The target is a DNA-binding protein from Campylobacterota: MENAKPINPKKEKDATRLTTSKLAAQLEMKTNELNKKLVLLGYLEKKNKNFYLTQEGKKAGGTTKSTGTRAYVLWDASMLEKLKEPMA

The starting binder is a nanobody, numbered sequentially rather than by an antibody scheme: QVQLAETGGGLVQPGGARTLSCAASESISSLNLMGWYRQAPGKPRELVAEINTRDMILYGDSLKGRFTISRDNAANTVNLQMNNLAPEDTALYYCNAYLIPRSPLFNYWGQGTQVTVSS

All structures and binding outcomes here are computed predictions, with no experiment behind them.

Is there any binding benefit from Glu50Tyr in the binder's CDR2?

Neither benefit nor harm is predicted. Glu50 forms a salt bridge with the target's Lys37, while tyrosine hydrogen-bonds to that lysine and still rests against it, so a negative charge seems dispensable here. The starting design remains the template, the best design so far, from which each candidate is made.

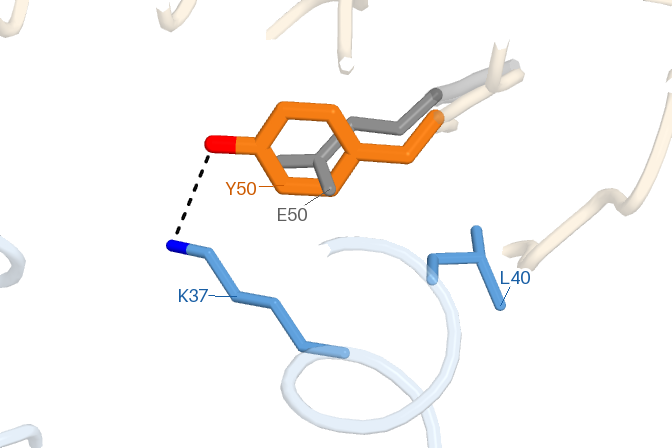
Glu50Tyr beside target Lys37 and Leu40, with the old side chain gray, the new one orange and target residues blue. Throughout, dashed lines are the polar contacts of just the one model drawn; only those that persist from model to model count as bonds in the text.

How do Asn32Gly and Leu33Phe, in CDR1, affect the bound state?

It is predicted to be destabilised. Asn32 has no steady contact, but Leu33 nestles against target Lys37, Leu40 and Leu41. The candidate cannot be placed reliably, so its contacts are unknown. The ring may be too bulky, or glycine may loosen the loop.

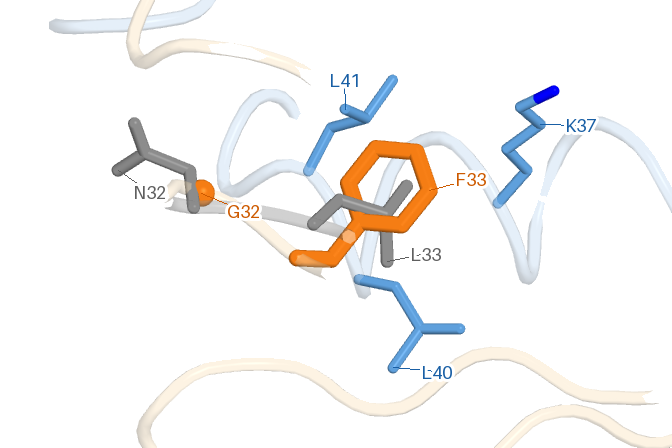
Leu33Phe and Asn32Gly near target Lys37, Leu40 and Leu41.

Do Leu33Ala, Leu58Gly, Tyr98Arg and Ile100Phe damage binding?

They do; predicted binding suffers, and no dependable pose emerges. In the template, Leu58 in CDR2 lies against target Lys36 and Lys37, while Tyr98 and Ile100 in CDR3 meet target Leu41. Trimming both binder leucines probably sacrifices hydrophobic contact, and arginine could repel Lys37.

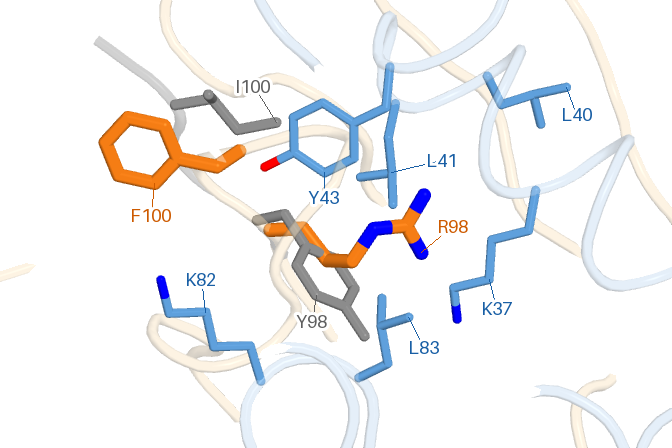
Ile100Phe and Tyr98Arg overlaid on the template's pose, near target Lys37, Leu41 and Tyr43.

Would you keep or drop a candidate with Tyr98Asp and Leu105Thr in CDR3?

Drop it; binding is expected to suffer. Tyr98 covers target Lys37 and Leu41, and Leu105 leans on target Lys82. The new arrangement is uncertain, but these smaller, more polar side chains may leave those surfaces uncovered.

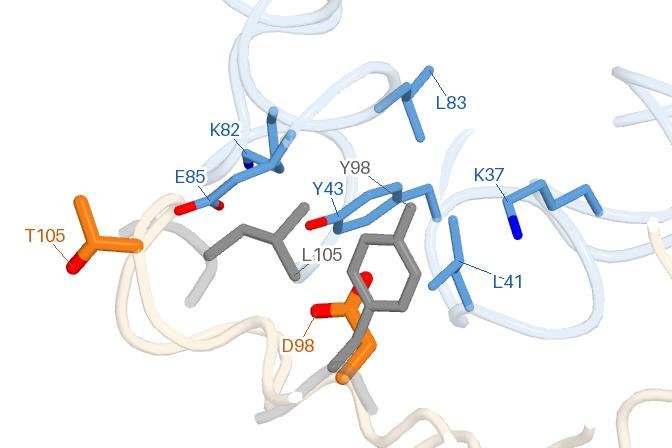
Tyr98Asp and Leu105Thr with target Lys37, Leu41 and Lys82.

Would Asn52Met, Ile100Leu and Leu105Gln make the binder better?

Probably not; the prediction is worse, with no clear placement. Asn52 in CDR2 hydrogen-bonds to the backbone of target Leu40, which methionine's side chain cannot reproduce. The other changes may also disturb CDR3's fit against target Leu41, Tyr43 and Lys82.

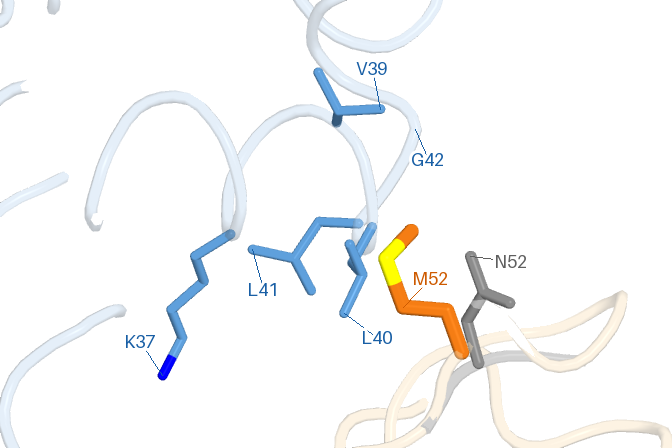
Asn52Met overlaid on the template's pose, near target Val39, Leu40 and Leu41.

Does binding gain anything from Asn32Met, Glu50Ser, Tyr98Trp and Asn107Thr?

No, the set is a predicted liability. Glu50 and Tyr98 both engage target Lys37, and Asn107 in CDR3 touches target Pro86. Serine may be too short and tryptophan too large around the lysine, though the candidate's geometry is unresolved.

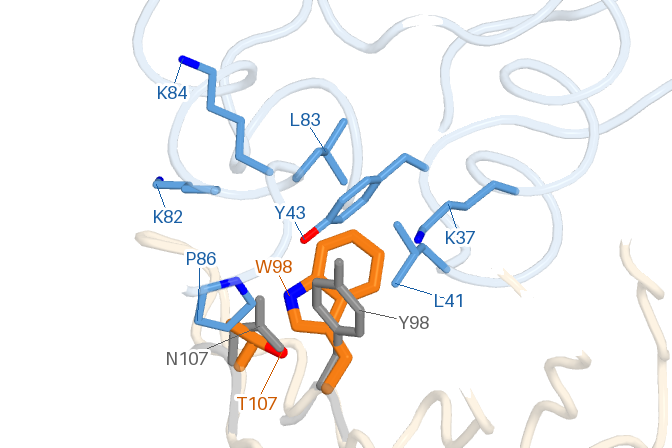
Tyr98Trp and Asn107Thr overlaid on the template's pose, near target Lys37, Leu41 and Pro86.

What is the impact of Met56Trp, Tyr98Leu and Leu105Glu on the bound state?

The modelled complex is destabilised and has no reliable pose. Met56 in CDR2 ordinarily rests on target Leu40. Extra bulk there, loss of the ring at binder position 98, or a charge replacing the hydrophobic Leu105 could each contribute.

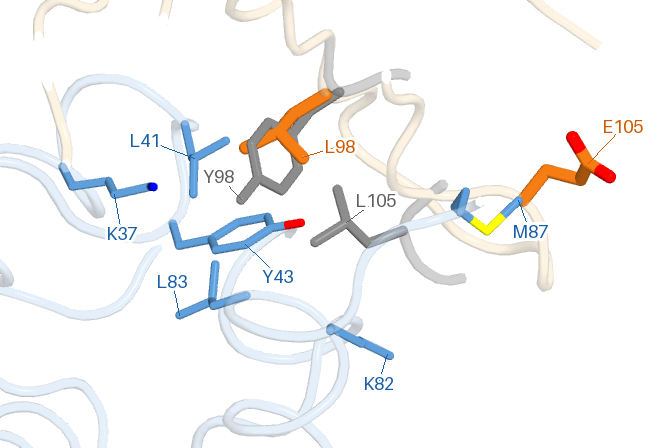
Tyr98Leu and Leu105Glu with target Lys37, Leu41 and Lys82.

Is binding harmed by Asn52Leu, Tyr98Trp and Leu105Val?

It is, according to the prediction. The new contacts cannot be trusted, but leucine has no polar group to replace Asn52's bond to the target's Leu40 backbone. Tryptophan again appears in a poorer candidate, although never alone, so its share is unknown.

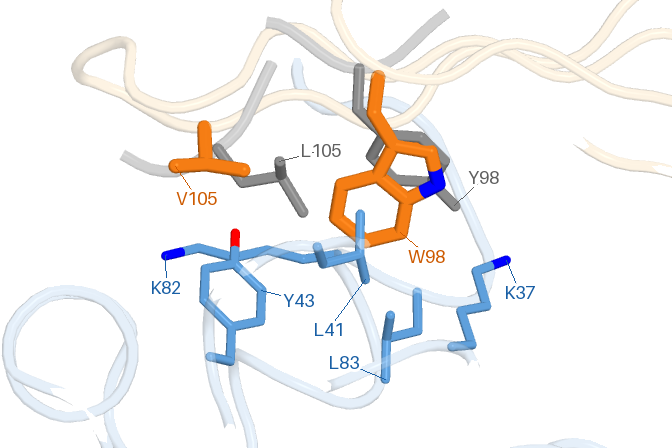
Tyr98Trp and Leu105Val with target Lys37, Leu41 and Lys82.

Should a candidate with Met56Gln and Ser103Gly be kept or dropped?

Keep it as the new template; predicted binding improves. Gln56 preserves the contact with target Leu40, while CDR3 position 103 goes from grazing target Lys59 to grazing Tyr43. Binder Leu105 now reaches target Leu41, and framework Arg45 and Tyr94 meet target Met87, though binder Trp109 leaves target Pro86. The benefit may come from this resettling.

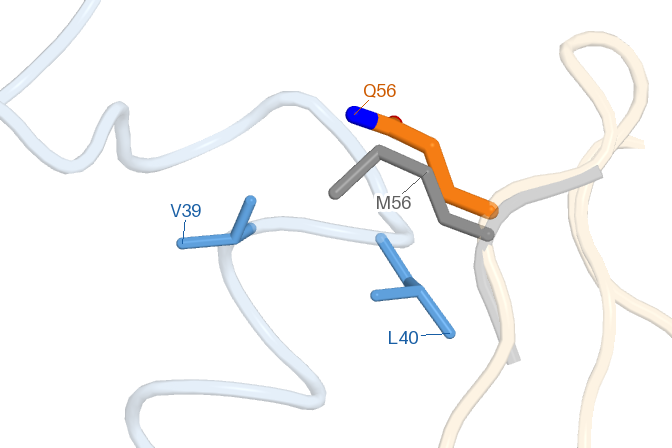
Met56Gln beside target Val39 and Leu40.

Would Asn32Gln, Pro104Asn, Leu105Ala and Asn107Ala improve the binder?

Probably not; it looks worse in the model. Asn104 gains a hydrogen bond to target Lys82, and the binder's Gly103 backbone gains one to target Tyr43. However, Leu105 sits against target Leu41, Tyr43 and Lys82, whereas alanine only brushes the latter two. The lost packing plausibly outweighs the new bonds.

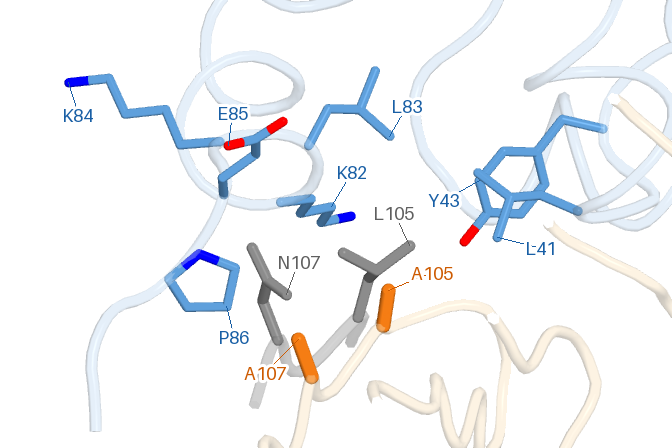
Leu105Ala and Asn107Ala with target Leu41, Tyr43, Lys82 and Pro86.

Is there any benefit from pairing Leu33Val with Glu50Tyr?

None; the pair is a predicted liability and leaves the pose in doubt. Since Glu50Tyr alone is neutral in the starting design, suspicion falls on valine, which may be too short to span target Lys37, Leu40 and Leu41 as Leu33 does.

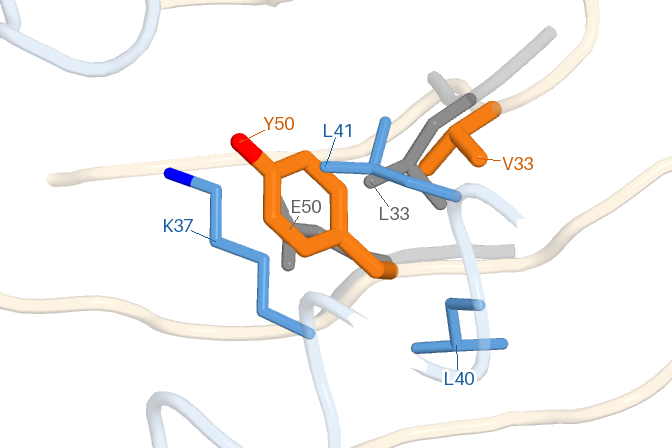
Leu33Val and Glu50Tyr with target Lys37, Leu40 and Leu41.

How would you characterise the effect of Gly103Phe and Leu105Ile on the bound state?

The computed bound state is destabilised. Phe103 gains contact with target Lys82, but Ile105 holds only that lysine, giving up Leu41 and Tyr43. The framework's contacts with target Met87 also disappear. The added ring apparently cannot make up for these losses.

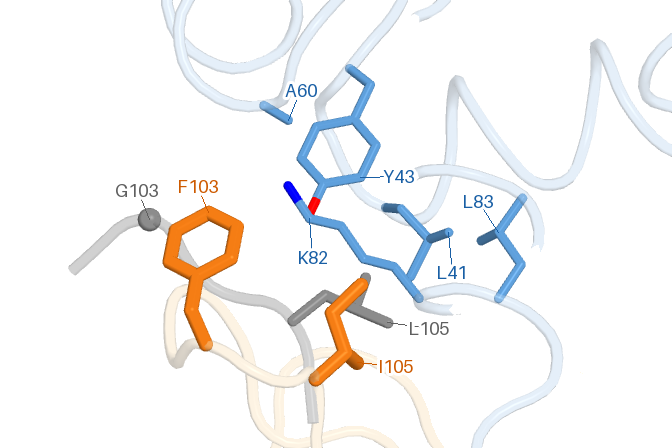
Leu105Ile and Gly103Phe with target Leu41, Tyr43 and Lys82.

Do Leu33Tyr and Ile57Val damage binding?

They do; predicted binding suffers badly, and no credible pose is found. Ile57 in CDR2 only skims target Leu40, so the likelier cause is a large, polar-tipped ring where Leu33 fits against the target's leucines.

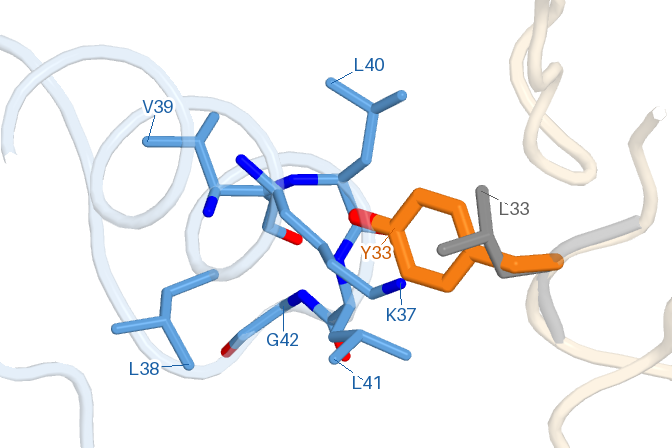
Leu33Tyr overlaid on the template's pose, near target Lys37, Leu40 and Leu41.

Would you keep the Asn32Arg candidate or drop it?

Keep it; binding is predicted to improve, and it becomes the template. Asn32 hardly reaches target Leu40. The longer arginine lies along target Leu41, hydrogen-bonds to its backbone and forms a salt bridge with target Glu56, so reach and charge probably both help. Binder Asn107 also bonds to the backbone of target Lys84, although the framework leaves target Met87 and binder Leu105 leaves Leu41.

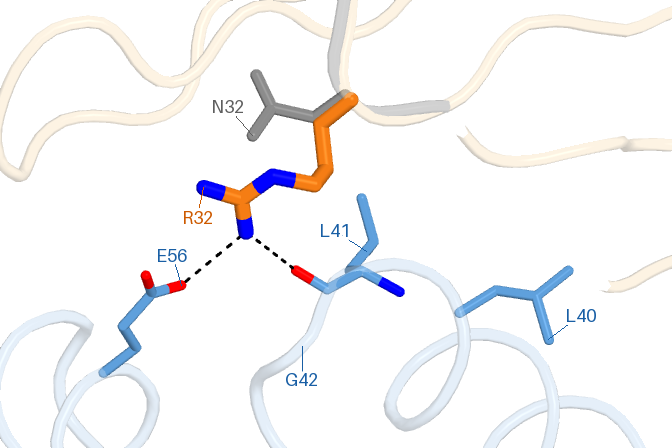
Asn32Arg with target Leu40, Leu41 and Glu56.

Would Glu50Tyr, Gln56Met, Pro101Ile and Gly103Ser make the binder better?

Probably, yes; the prediction improves, making this the template. Tyr50 trades the salt bridge to target Lys37 for a hydrogen bond and packing. Met56 and Ser103 restore the starting residues, respectively resting on target Leu40 and brushing Lys59. Position 101 has no steady contact before or after. With Glu50Tyr neutral on its own earlier, the contacts do not clearly explain the gain.

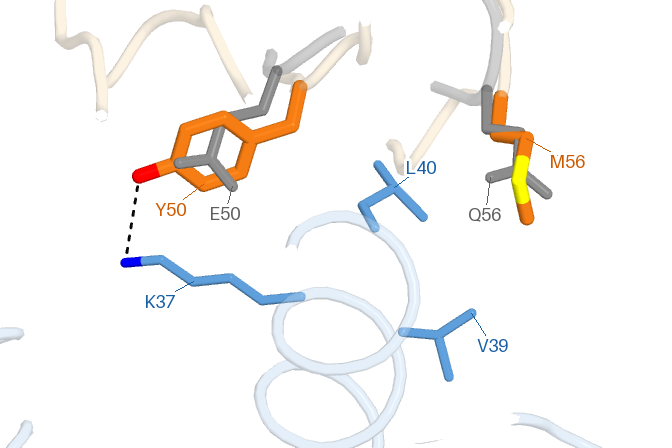
Glu50Tyr and Gln56Met with target Lys37, Val39 and Leu40.

Does any binding benefit come from Arg32Phe, Leu105Trp and Asn107Met?

None; they are a severe predicted liability, with no settled placement. Phenylalanine cannot reproduce Arg32's bonds to target Glu56 and the Leu41 backbone. The larger CDR3 side chains may also crowd target Lys82 and cost the bond to the Lys84 backbone.

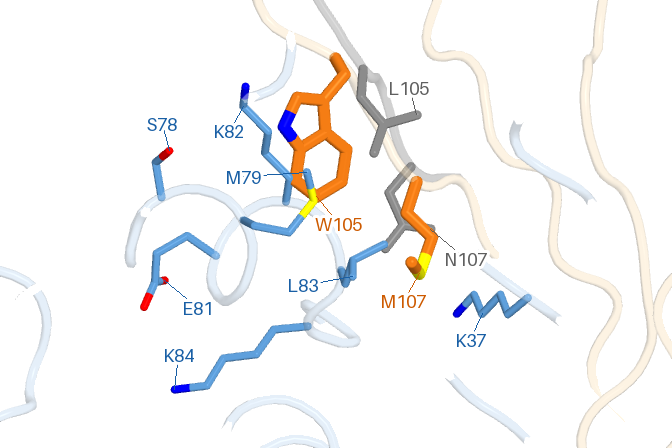
Leu105Trp and Asn107Met overlaid on the template's pose, near target Lys82, Leu83 and Lys84.

What do Tyr50Phe, Tyr98His and Pro104Ile do to the bound state?

They are predicted to stabilise it, and all pass into the template. Phe50 loses the hydrogen bond to target Lys37 but stays against it. His98 retains tyrosine's hydrogen bond to Lys37 and its packing there and on Leu41, while releasing target Leu83. Position 104 still makes no steady contact.

New hydrogen bonds join binder Asn96 to target Lys37, binder Asn107 to the target's Lys82 backbone, and the binder's Asp61 backbone to target Glu33. The smaller rings may permit a closer fit, but no change is isolated.

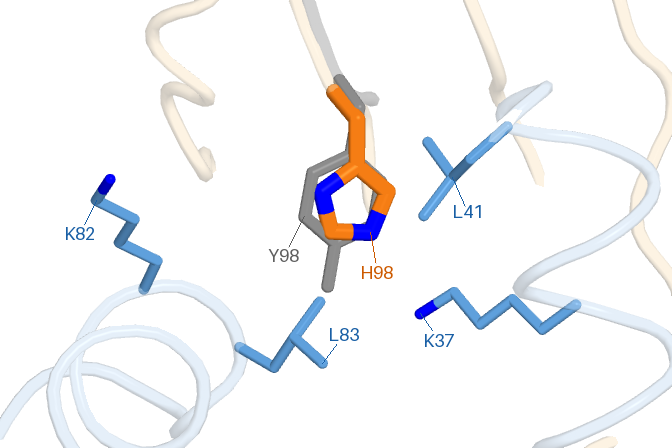
Tyr98His with target Lys37, Leu41, Lys82 and Leu83.

Does Leu33Phe on its own damage binding?

It does; predicted binding falls sharply, and the pose becomes unreliable. This time the loss belongs to binder position 33 alone. The space against target Lys37, Leu40 and Leu41 appears to need leucine's shape as well as its hydrophobicity.

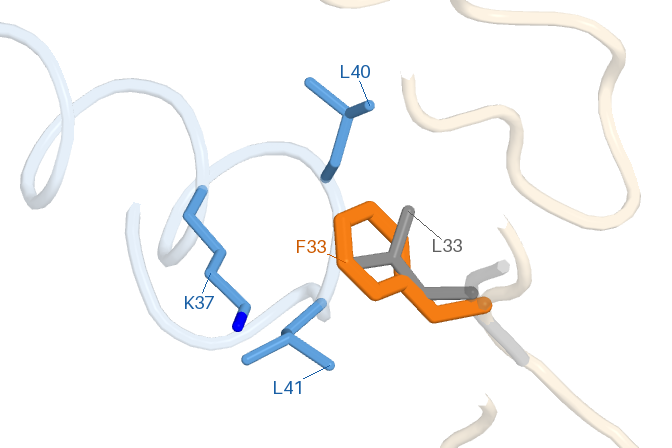
Leu33Phe with target Lys37, Leu40 and Leu41.

Would Arg32Phe, Phe50Gln, Asn52Val and Ser103Glu give a better binder?

Probably not; the prediction is far worse, with no trustworthy pose. The changes remove the charge that pairs with target Glu56, the ring against Lys37 and the groups bonding to the Leu40 and Leu41 backbone. Any attraction between Glu103 and target Lys59 seems unable to compensate.

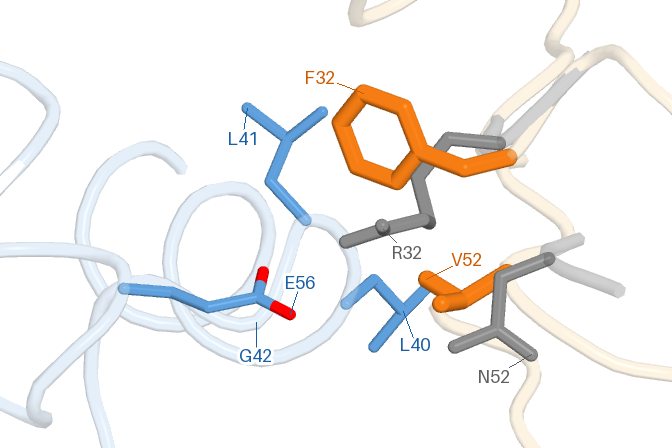
Arg32Phe and Asn52Val overlaid on the template's pose, near target Leu40, Leu41 and Glu56.

Which design comes out best overall?

It carries Asn32Arg, Glu50Phe, Tyr98His, Pro101Ile and Pro104Ile, has a confidently modelled interface and is predicted to be far better than the start: QVQLAETGGGLVQPGGARTLSCAASESISSLRLMGWYRQAPGKPRELVAFINTRDMILYGDSLKGRFTISRDNAANTVNLQMNNLAPEDTALYYCNAHLIIRSILFNYWGQGTQVTVSS

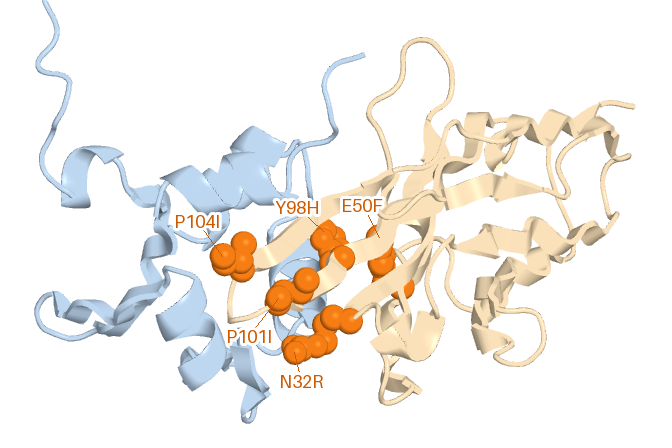
The final complex, with the target pale blue, the binder pale orange and side chains that differ from the start as orange spheres.

What does this target want from a binder?

The predictions favor a close fit around the target helix bearing Lys37, Leu40 and Leu41. On the binder, that means leucine at 33 and arginine at 32, which reaches target Glu56 and is the only change shown to help by itself. Target Lys37 offers a hydrocarbon stem and a charged tip, and the best design surrounds it with packing from Phe50 and Leu58 and hydrogen bonds from Tyr37, Asn96 and His98.

They also favor retaining the binder's Asn52 and Asn107 for bonds to the target backbone, Ile100 against target Tyr43, and Leu105 against target Lys82 and Leu83, though that evidence comes from combined changes. Framework Arg45 and Asp61, never varied, add salt bridges to target Glu85 and Lys30 respectively.

The clearest thing to avoid is an aromatic ring at binder position 33. Candidates that shrink that residue, put phenylalanine at 32, make 52 hydrophobic or replace Leu105 are also all predicted to bind less well.